Scientist: How does an antibody grip a surface where acidic side chains, which favour water or polar partners, lie beside helices bearing both hydrophobic and hydroxyl groups? That is the problem at this site on molybdopterin converting factor.

The target sequence is: MEIQIISFGKISEFIAHQKLEISDISNTDELKAYLETSFPLLSNMKYKLSLNKDIVQENTAISNQDTVGIMPPFSGG

The starting antibody Fv is: VH: QVQLQQSDAELVKPGASVKISCKASGYTSTSSVMHWAKQKPEQGLEWIGYIFLSSGKAKYNEKFKGKATLTADKSSSTAYMQLNSLTSEDSAVYFCKRSPKDHWGQGTTLTVSS VL: DIQMTQSPASLSVSVGETVTITCRASENIGIQLAWYQQKQGKSPQLLVYAASYLADGVPSRFSGSGSGTQYSLKINSLQSEDFGSYYCQHHFSLPLTFGGGTRLEIK

A model of the two together, with the target as the first chain:
Amino acid sequence: MEIQIISFGKISEFIAHQKLEISDISNTDELKAYLETSFPLLSNMKYKLSLNKDIVQENTAISNQDTVGIMPPFSGG
Amino acid sequence: QVQLQQSDAELVKPGASVKISCKASGYTSTSSVMHWAKQKPEQGLEWIGYIFLSSGKAKYNEKFKGKATLTADKSSSTAYMQLNSLTSEDSAVYFCKRSPKDHWGQGTTLTVSS
Amino acid sequence: DIQMTQSPASLSVSVGETVTITCRASENIGIQLAWYQQKQGKSPQLLVYAASYLADGVPSRFSGSGSGTQYSLKINSLQSEDFGSYYCQHHFSLPLTFGGGTRLEIK
């Protein structure tokens, strides 16, 4: 499974836009765990995930070719 | 505060299997990853693999495929590592580590002796 | 696999000295690098994450630096409790390999 990662704001300084090959990640809770393991700076800051432009508010399934945004909680700030 | 408690030291014969446990206590987390590492005496650390605690999906260092099997019991917040077909080369201290924040268990000593 | 080459393998130093341990990655791993301290007979403990950020409770005499392929852990004014082994590990891609370690002995 391949997904697109798009980062915003300060997060883009340490997470580049990238395509991520994931074989055993199927939902946003698992993706969050993977991202915080790979980029521990996320674990010390507030951020939001989006899945295909919709903010993730609960554990949600991820499909091949989905786009995941990683963003600060308030973009105008 | 998360604490990791590993099962007691094991003394086993060659050819046997062993299952080492790592129990997390504190807040339940659906976004945590449990890692396992091996350390032989006077040697460095080797990464064995990790498991997503929420789903039980595991990823392995290729060197340990077939040797190690990682599982998790979400209801008890416990991760397990089974080691198969033990030889003296498997004698080591095995650690679990939870990420993020990288909390480590106390280690489990495995001695494989005839 | 990404190899982590750590140096020196061992070092004998006196209390009060400044120590630098290095770790080189065989590929660009950005800042996805951690440093661990392991005292004899104990489990490892996180010292530095994201190459340069001190973990909670780590004394300010420790500092991490580097990005790309070259990383350093520096200990200013070494204390007797700093004796032990030090390991780097990358978190860039699987397998998450460790460096070979540095044994720090108090002279």

Colleague: Every structure and binding change here is a computational prediction, not an observation. Binder residues carry HC or LC, for heavy or light chain, and numbering runs sequentially along each chain. The template is the best design so far, on which each mutant is built.

Scientist: Characterise the effect of K to S at HC position 57.

Colleague: Unfavourable: predicted binding suffers. This CDR-H2 lysine forms a salt bridge with target E30, hydrogen-bonds to S26 and rests against D24. Serine lacks its charge and reach, a likely cost, though the mutant cannot be placed reliably.

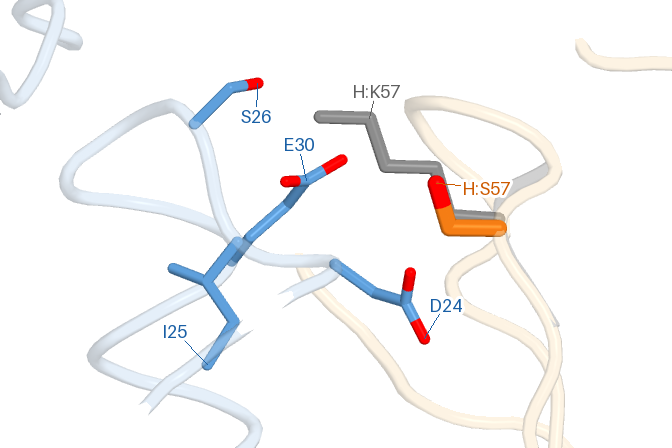
K to S at HC position 57, with the old side chain gray, the new one orange, and target D24, I25, S26 and E30 blue. Each close-up shows one of several predicted models, with close polar atoms joined by dashes; the text counts only contacts that most of the models share.

Scientist: I'm curious whether S to H at HC position 55 leaves the target bound more firmly.

Colleague: No, far less firmly, by prediction. The serine, also in CDR-H2, sits against target E30 and hydrogen-bonds to it. A ring may crowd that spot, but there is no dependable structure to check.

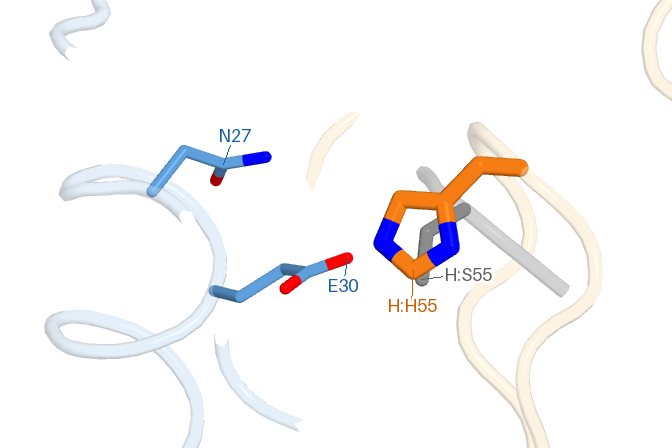
S to H at HC position 55, laid onto the template's pose near target N27 and E30.

Scientist: Does S to V at HC position 55 render the binder less effective?

Colleague: Yes, much less effective in the model. Its binding geometry is uncertain, but valine has no hydroxyl to offer target E30. Together with histidine, this suggests the position needs a small hydrogen-bond donor.

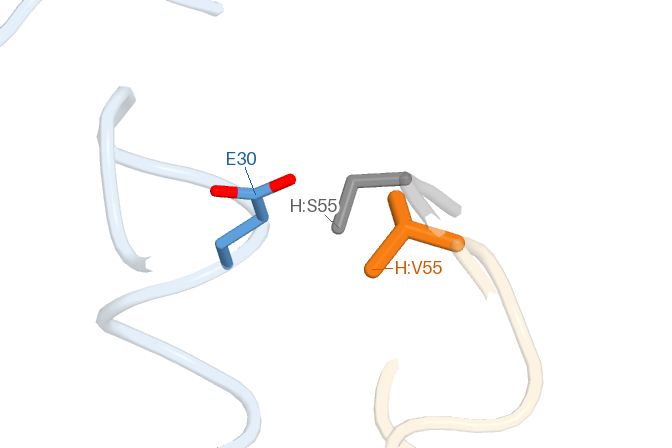
S to V at HC position 55, beside target E30.

Scientist: What is the effect of K to Q at HC position 57 with K to Y at HC position 59?

Colleague: Very unfavourable: predicted binding suffers greatly. In the template these lysines pair with target E30 and D24 respectively, and HC K59 also hydrogen-bonds to target S23. No clear arrangement emerges for the mutant. Removing two positive charges beside an acidic patch is the probable trouble.

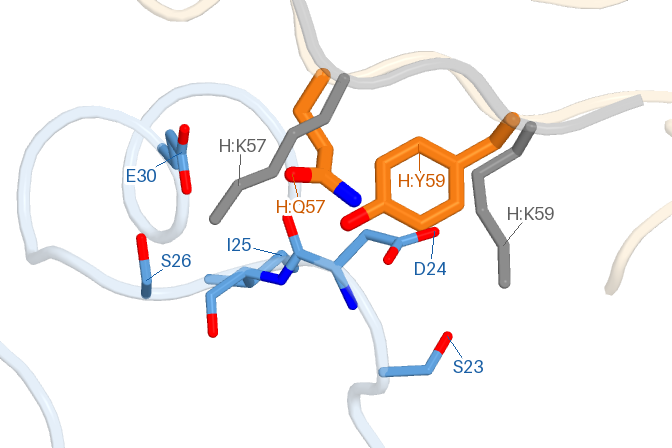
K to Q at HC position 57 and K to Y at HC position 59, laid onto the template's pose near target S23, D24 and E30.

Scientist: Is the target held more firmly with F to K at HC position 52 and K to A at HC position 59?

Colleague: No, the expected hold is far weaker. HC F52 lies against target I25, E30, A33 and Y34. Lysine puts a charge on that largely nonpolar surface, while alanine cannot pair with target D24. The new contacts are unresolved, and either edit could be responsible.

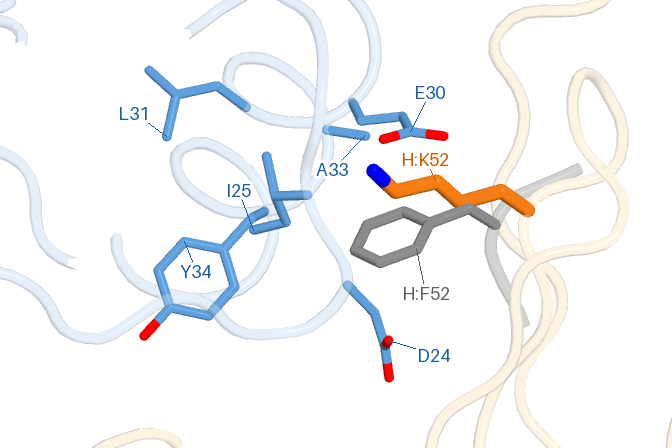
F to K at HC position 52, laid onto the template's pose near target I25, E30, A33 and Y34.

Scientist: Do S to A at HC position 99 and Y to H at LC position 49 make the binder less effective?

Colleague: Yes, less effective, as computed. HC S99 in CDR-H3 hydrogen-bonds to target T37, while the framework residue LC Y49 covers target P40 and L41 and bonds to N44. The missing serine hydroxyl or the smaller ring could matter, but the mutant's placement is uncertain.

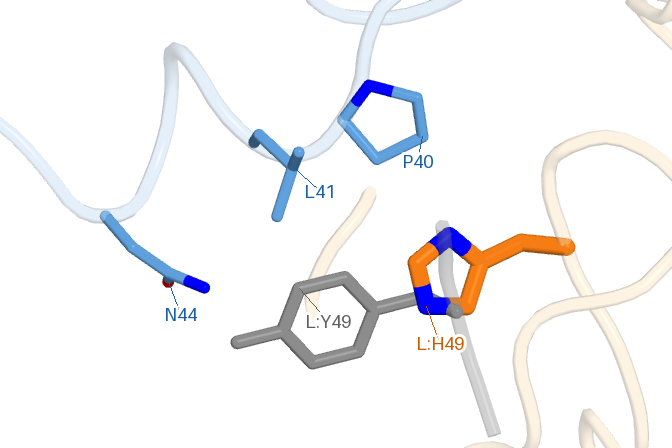
Y to H at LC position 49, with target P40, L41 and N44.

Scientist: Characterise S to L at HC position 31 together with A to G at LC position 50.

Colleague: Unfavourable: modelled binding suffers. HC S31 in CDR-H1 touches target A33, and LC A50 in CDR-L2 touches target L41. Leucine adds bulk and glycine removes a methyl group. Without a trustworthy structure or separate edits, I cannot divide the blame.

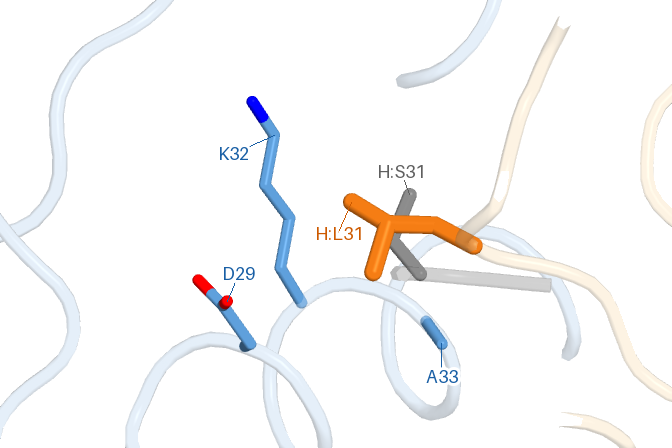
S to L at HC position 31, with target D29, K32 and A33.

Scientist: I'd like to know whether L to Y at LC position 96 gives a firmer hold.

Colleague: Yes, a far firmer one is predicted. The CDR-L3 leucine makes no consistent contact, whereas tyrosine rests against target T37. Its longer side chain plausibly fills space that leucine leaves open. This mutant becomes the template.

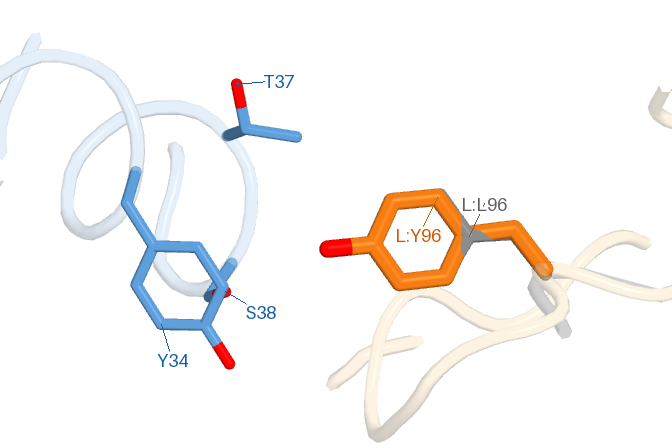
L to Y at LC position 96, with target Y34, T37 and S38.

Scientist: Do Y to H at LC position 53 and H to T at LC position 91 render it less effective?

Colleague: No, more effective, according to the model. Either ring at LC position 53 contacts target L41. LC H91 in CDR-L3 only grazes target T37 and S38, but threonine settles against S38, with hydrogen bonds involving both residues' backbones. Elsewhere, HC Y50 gains a hydrogen bond to target D24, while some HC packing against target E30 and A33 disappears. The new bonds are an appealing explanation, but neither edit is isolated. Both enter the template.

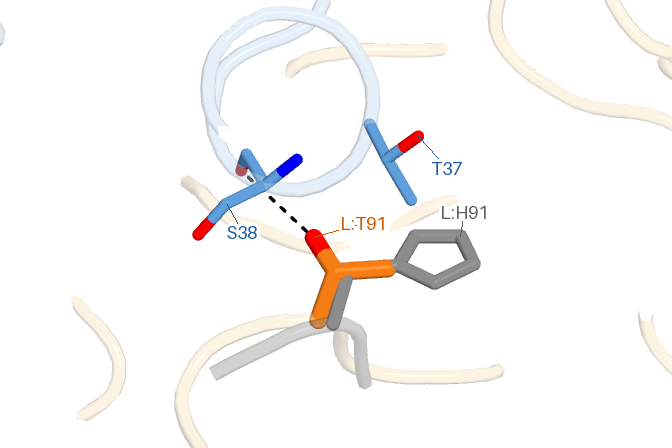
H to T at LC position 91, with target T37 and S38.

Scientist: How does Y to F at LC position 49 affect binding?

Colleague: Unfavourably: predicted binding declines. Phenylalanine still covers target P40 and L41 and touches N44, but cannot hydrogen-bond to it. That suggests the hydroxyl contributes, although some HC contacts shift too.

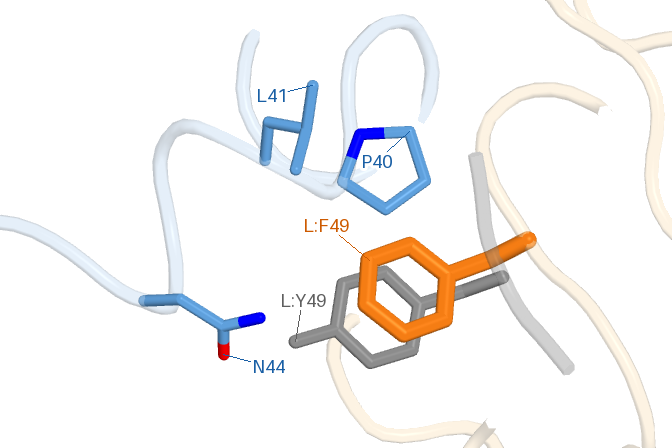
Y to F at LC position 49, with target P40, L41 and N44.

Scientist: Does S to R at HC position 99 leave the target bound more firmly than the template does?

Colleague: No, much less firmly in the prediction. Serine fits against target T37 and hydrogen-bonds to it. The mutant has no reliable placement, so I can only infer that a long, charged arginine is hard to accommodate there.

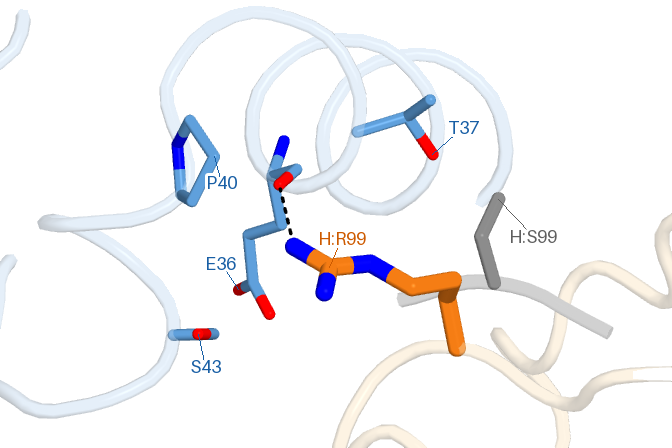
S to R at HC position 99, with target E36, T37, P40 and S43.

Scientist: Is the binder less effective with S to H at HC position 31?

Colleague: Yes, it is expected to be less effective. In this template serine touches target D29, while histidine reaches K32 and A33 as well. That broader contact doesn't explain the decline. Changes nearby might, including a lost hydrogen bond between HC S54 and target E30.

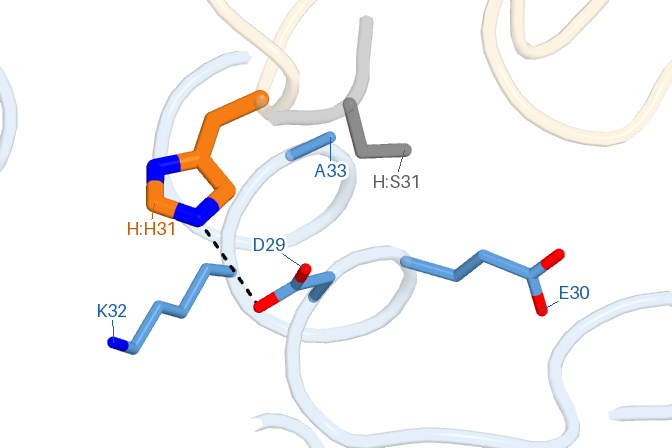
S to H at HC position 31, with target D29, E30, K32 and A33.

Scientist: Characterise F to L at HC position 52 combined with Y to W at LC position 49.

Colleague: Strongly unfavourable: computed binding falls sharply. HC F52 now lies against target D24, I25 and E30, and leucine lacks its flat face. Tryptophan brings a bigger ring, without a hydroxyl, to the spot beside target P40, L41 and N44. Either may spoil the fit, and the resulting geometry is unclear.

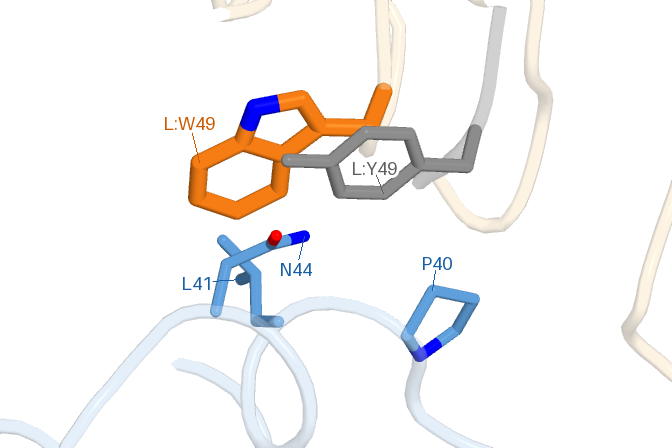
Y to W at LC position 49, with target P40, L41 and N44.

Scientist: I wonder whether S to K at HC position 99 with Y to L at LC position 49 tightens the hold.

Colleague: No, the modelled hold is much looser. The pair removes the hydroxyls that bond to target T37 and N44, and no convincing complex emerges. Lysine may share arginine's difficulty, though leucine could also contribute.

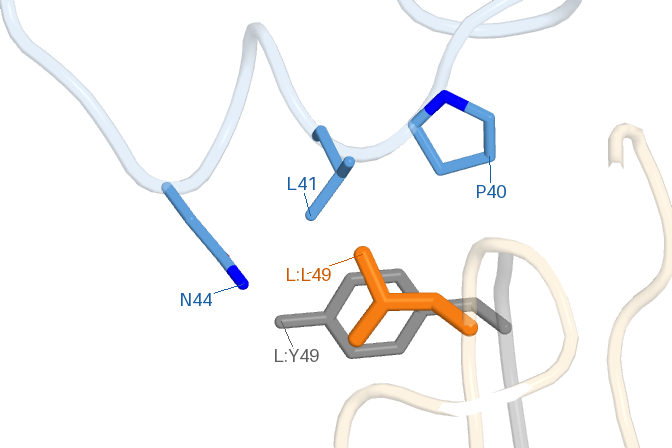
Y to L at LC position 49, with target P40, L41 and N44.

Scientist: Does K to P at HC position 101 render the binder less effective?

Colleague: Yes, far less effective, by prediction. This CDR-H3 lysine hydrogen-bonds to target N44 and the backbone of S43, whereas proline makes no lasting contact. HC S99 also loses its bond to target T37, so proline's constrained backbone may reshape the loop.

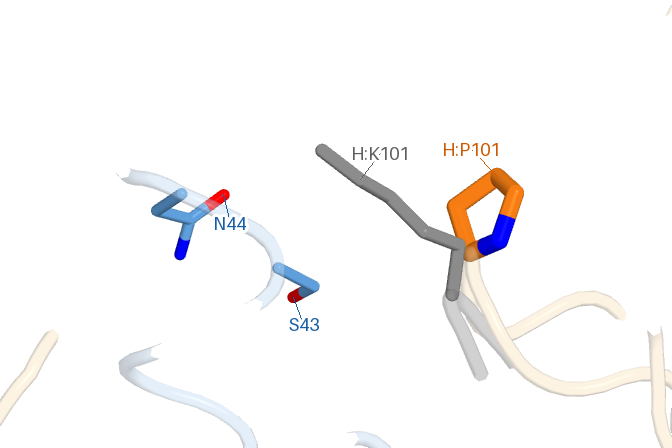
K to P at HC position 101, with target S43 and N44.

Scientist: What is the effect of T to F at HC position 30 with S to R at HC position 54?

Colleague: Very unfavourable: predicted binding suffers badly. The threonine and serine hydrogen-bond to target D29 and E30 respectively. Phenylalanine finds no stable partner, and arginine forms a salt bridge with D29 instead. HC Y50 also lets go of target D24. The added charge pairing apparently cannot repay those losses.

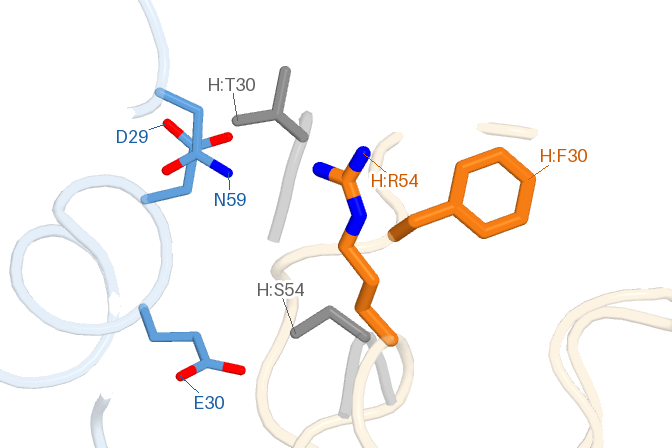
T to F at HC position 30 and S to R at HC position 54, with target D29, E30 and N59.

Scientist: Is the target bound more firmly after Y to Q at LC position 49?

Colleague: No, far less firmly in the model. Glutamine keeps the bond to target N44 and the contact with P40, but loses L41, and some HC contacts rearrange. Since phenylalanine costs less, the ring seems to matter even more than the hydrogen bond.

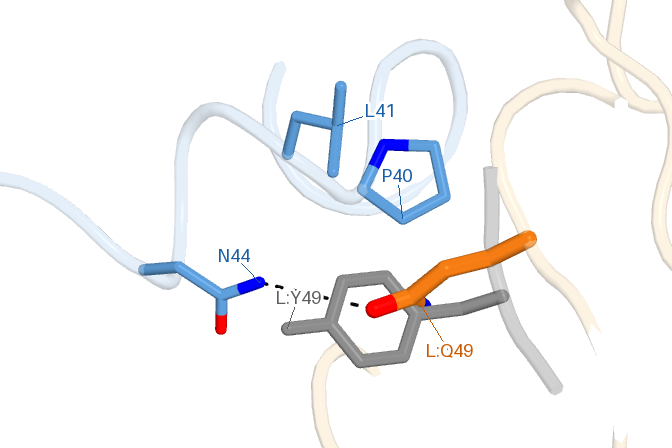
Y to Q at LC position 49, with target P40, L41 and N44.

Scientist: Does V to I at HC position 33 make the binder less effective?

Colleague: No, it is predicted to be more effective. The CDR-H1 valine touches target A33, and isoleucine keeps that contact while reaching Y34. One extra carbon probably improves the hydrophobic fit. This edit joins the template.

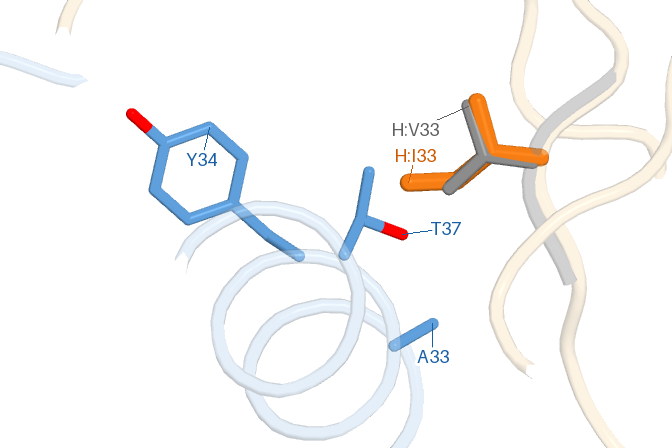
V to I at HC position 33, with target A33, Y34 and T37.

Scientist: Which design is best overall?

Colleague: That one, with far better predicted binding than the start. It carries V to I at HC position 33, Y to H at LC position 53, H to T at LC position 91 and L to Y at LC position 96.

Its sequence is: VH: QVQLQQSDAELVKPGASVKISCKASGYTSTSSIMHWAKQKPEQGLEWIGYIFLSSGKAKYNEKFKGKATLTADKSSSTAYMQLNSLTSEDSAVYFCKRSPKDHWGQGTTLTVSS VL: DIQMTQSPASLSVSVGETVTITCRASENIGIQLAWYQQKQGKSPQLLVYAASHLADGVPSRFSGSGSGTQYSLKINSLQSEDFGSYYCQHTFSLPYTFGGGTRLEIK

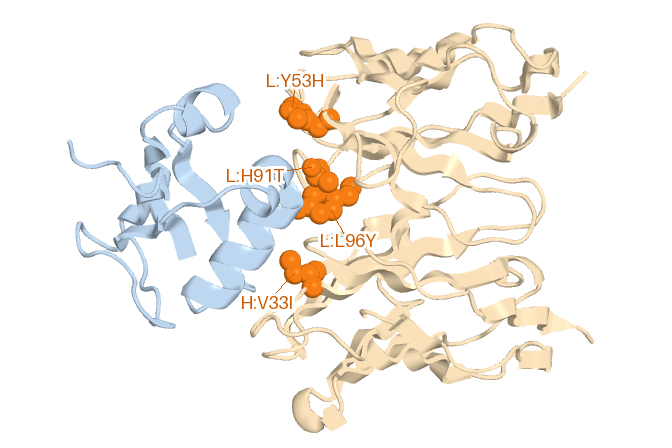
The final complex, with the target pale blue, the binder pale orange and side chains that differ from the start as orange spheres.

Scientist: So what does this target want from a binder?

Colleague: Around its acidic patch, the predictions favour hydroxyls and lysines: HC T30 for target D29, HC S54 and HC S55 for target E30, and HC Y50, HC K57 and HC K59 near target D24, although the starting salt bridges are absent from the final model. Alongside, they favour aromatic HC F52 against target I25, and hydrophobic HC I33 against target A33 and Y34.

Further along, they favour small polar residues, HC S99 at target T37 and LC T91 at target S38, with HC K101 reaching target S43 and N44. LC Y49 supplies both a ring for target P40 and L41 and a hydroxyl for N44. Tyrosine is also preferred to leucine at LC position 96, though its contact with target T37 does not persist and may not be the whole explanation.

The predictions argue against enlarging the small interface serines, removing the CDR-H2 lysines, putting proline at HC position 101, or giving up either the ring or the hydroxyl of LC Y49.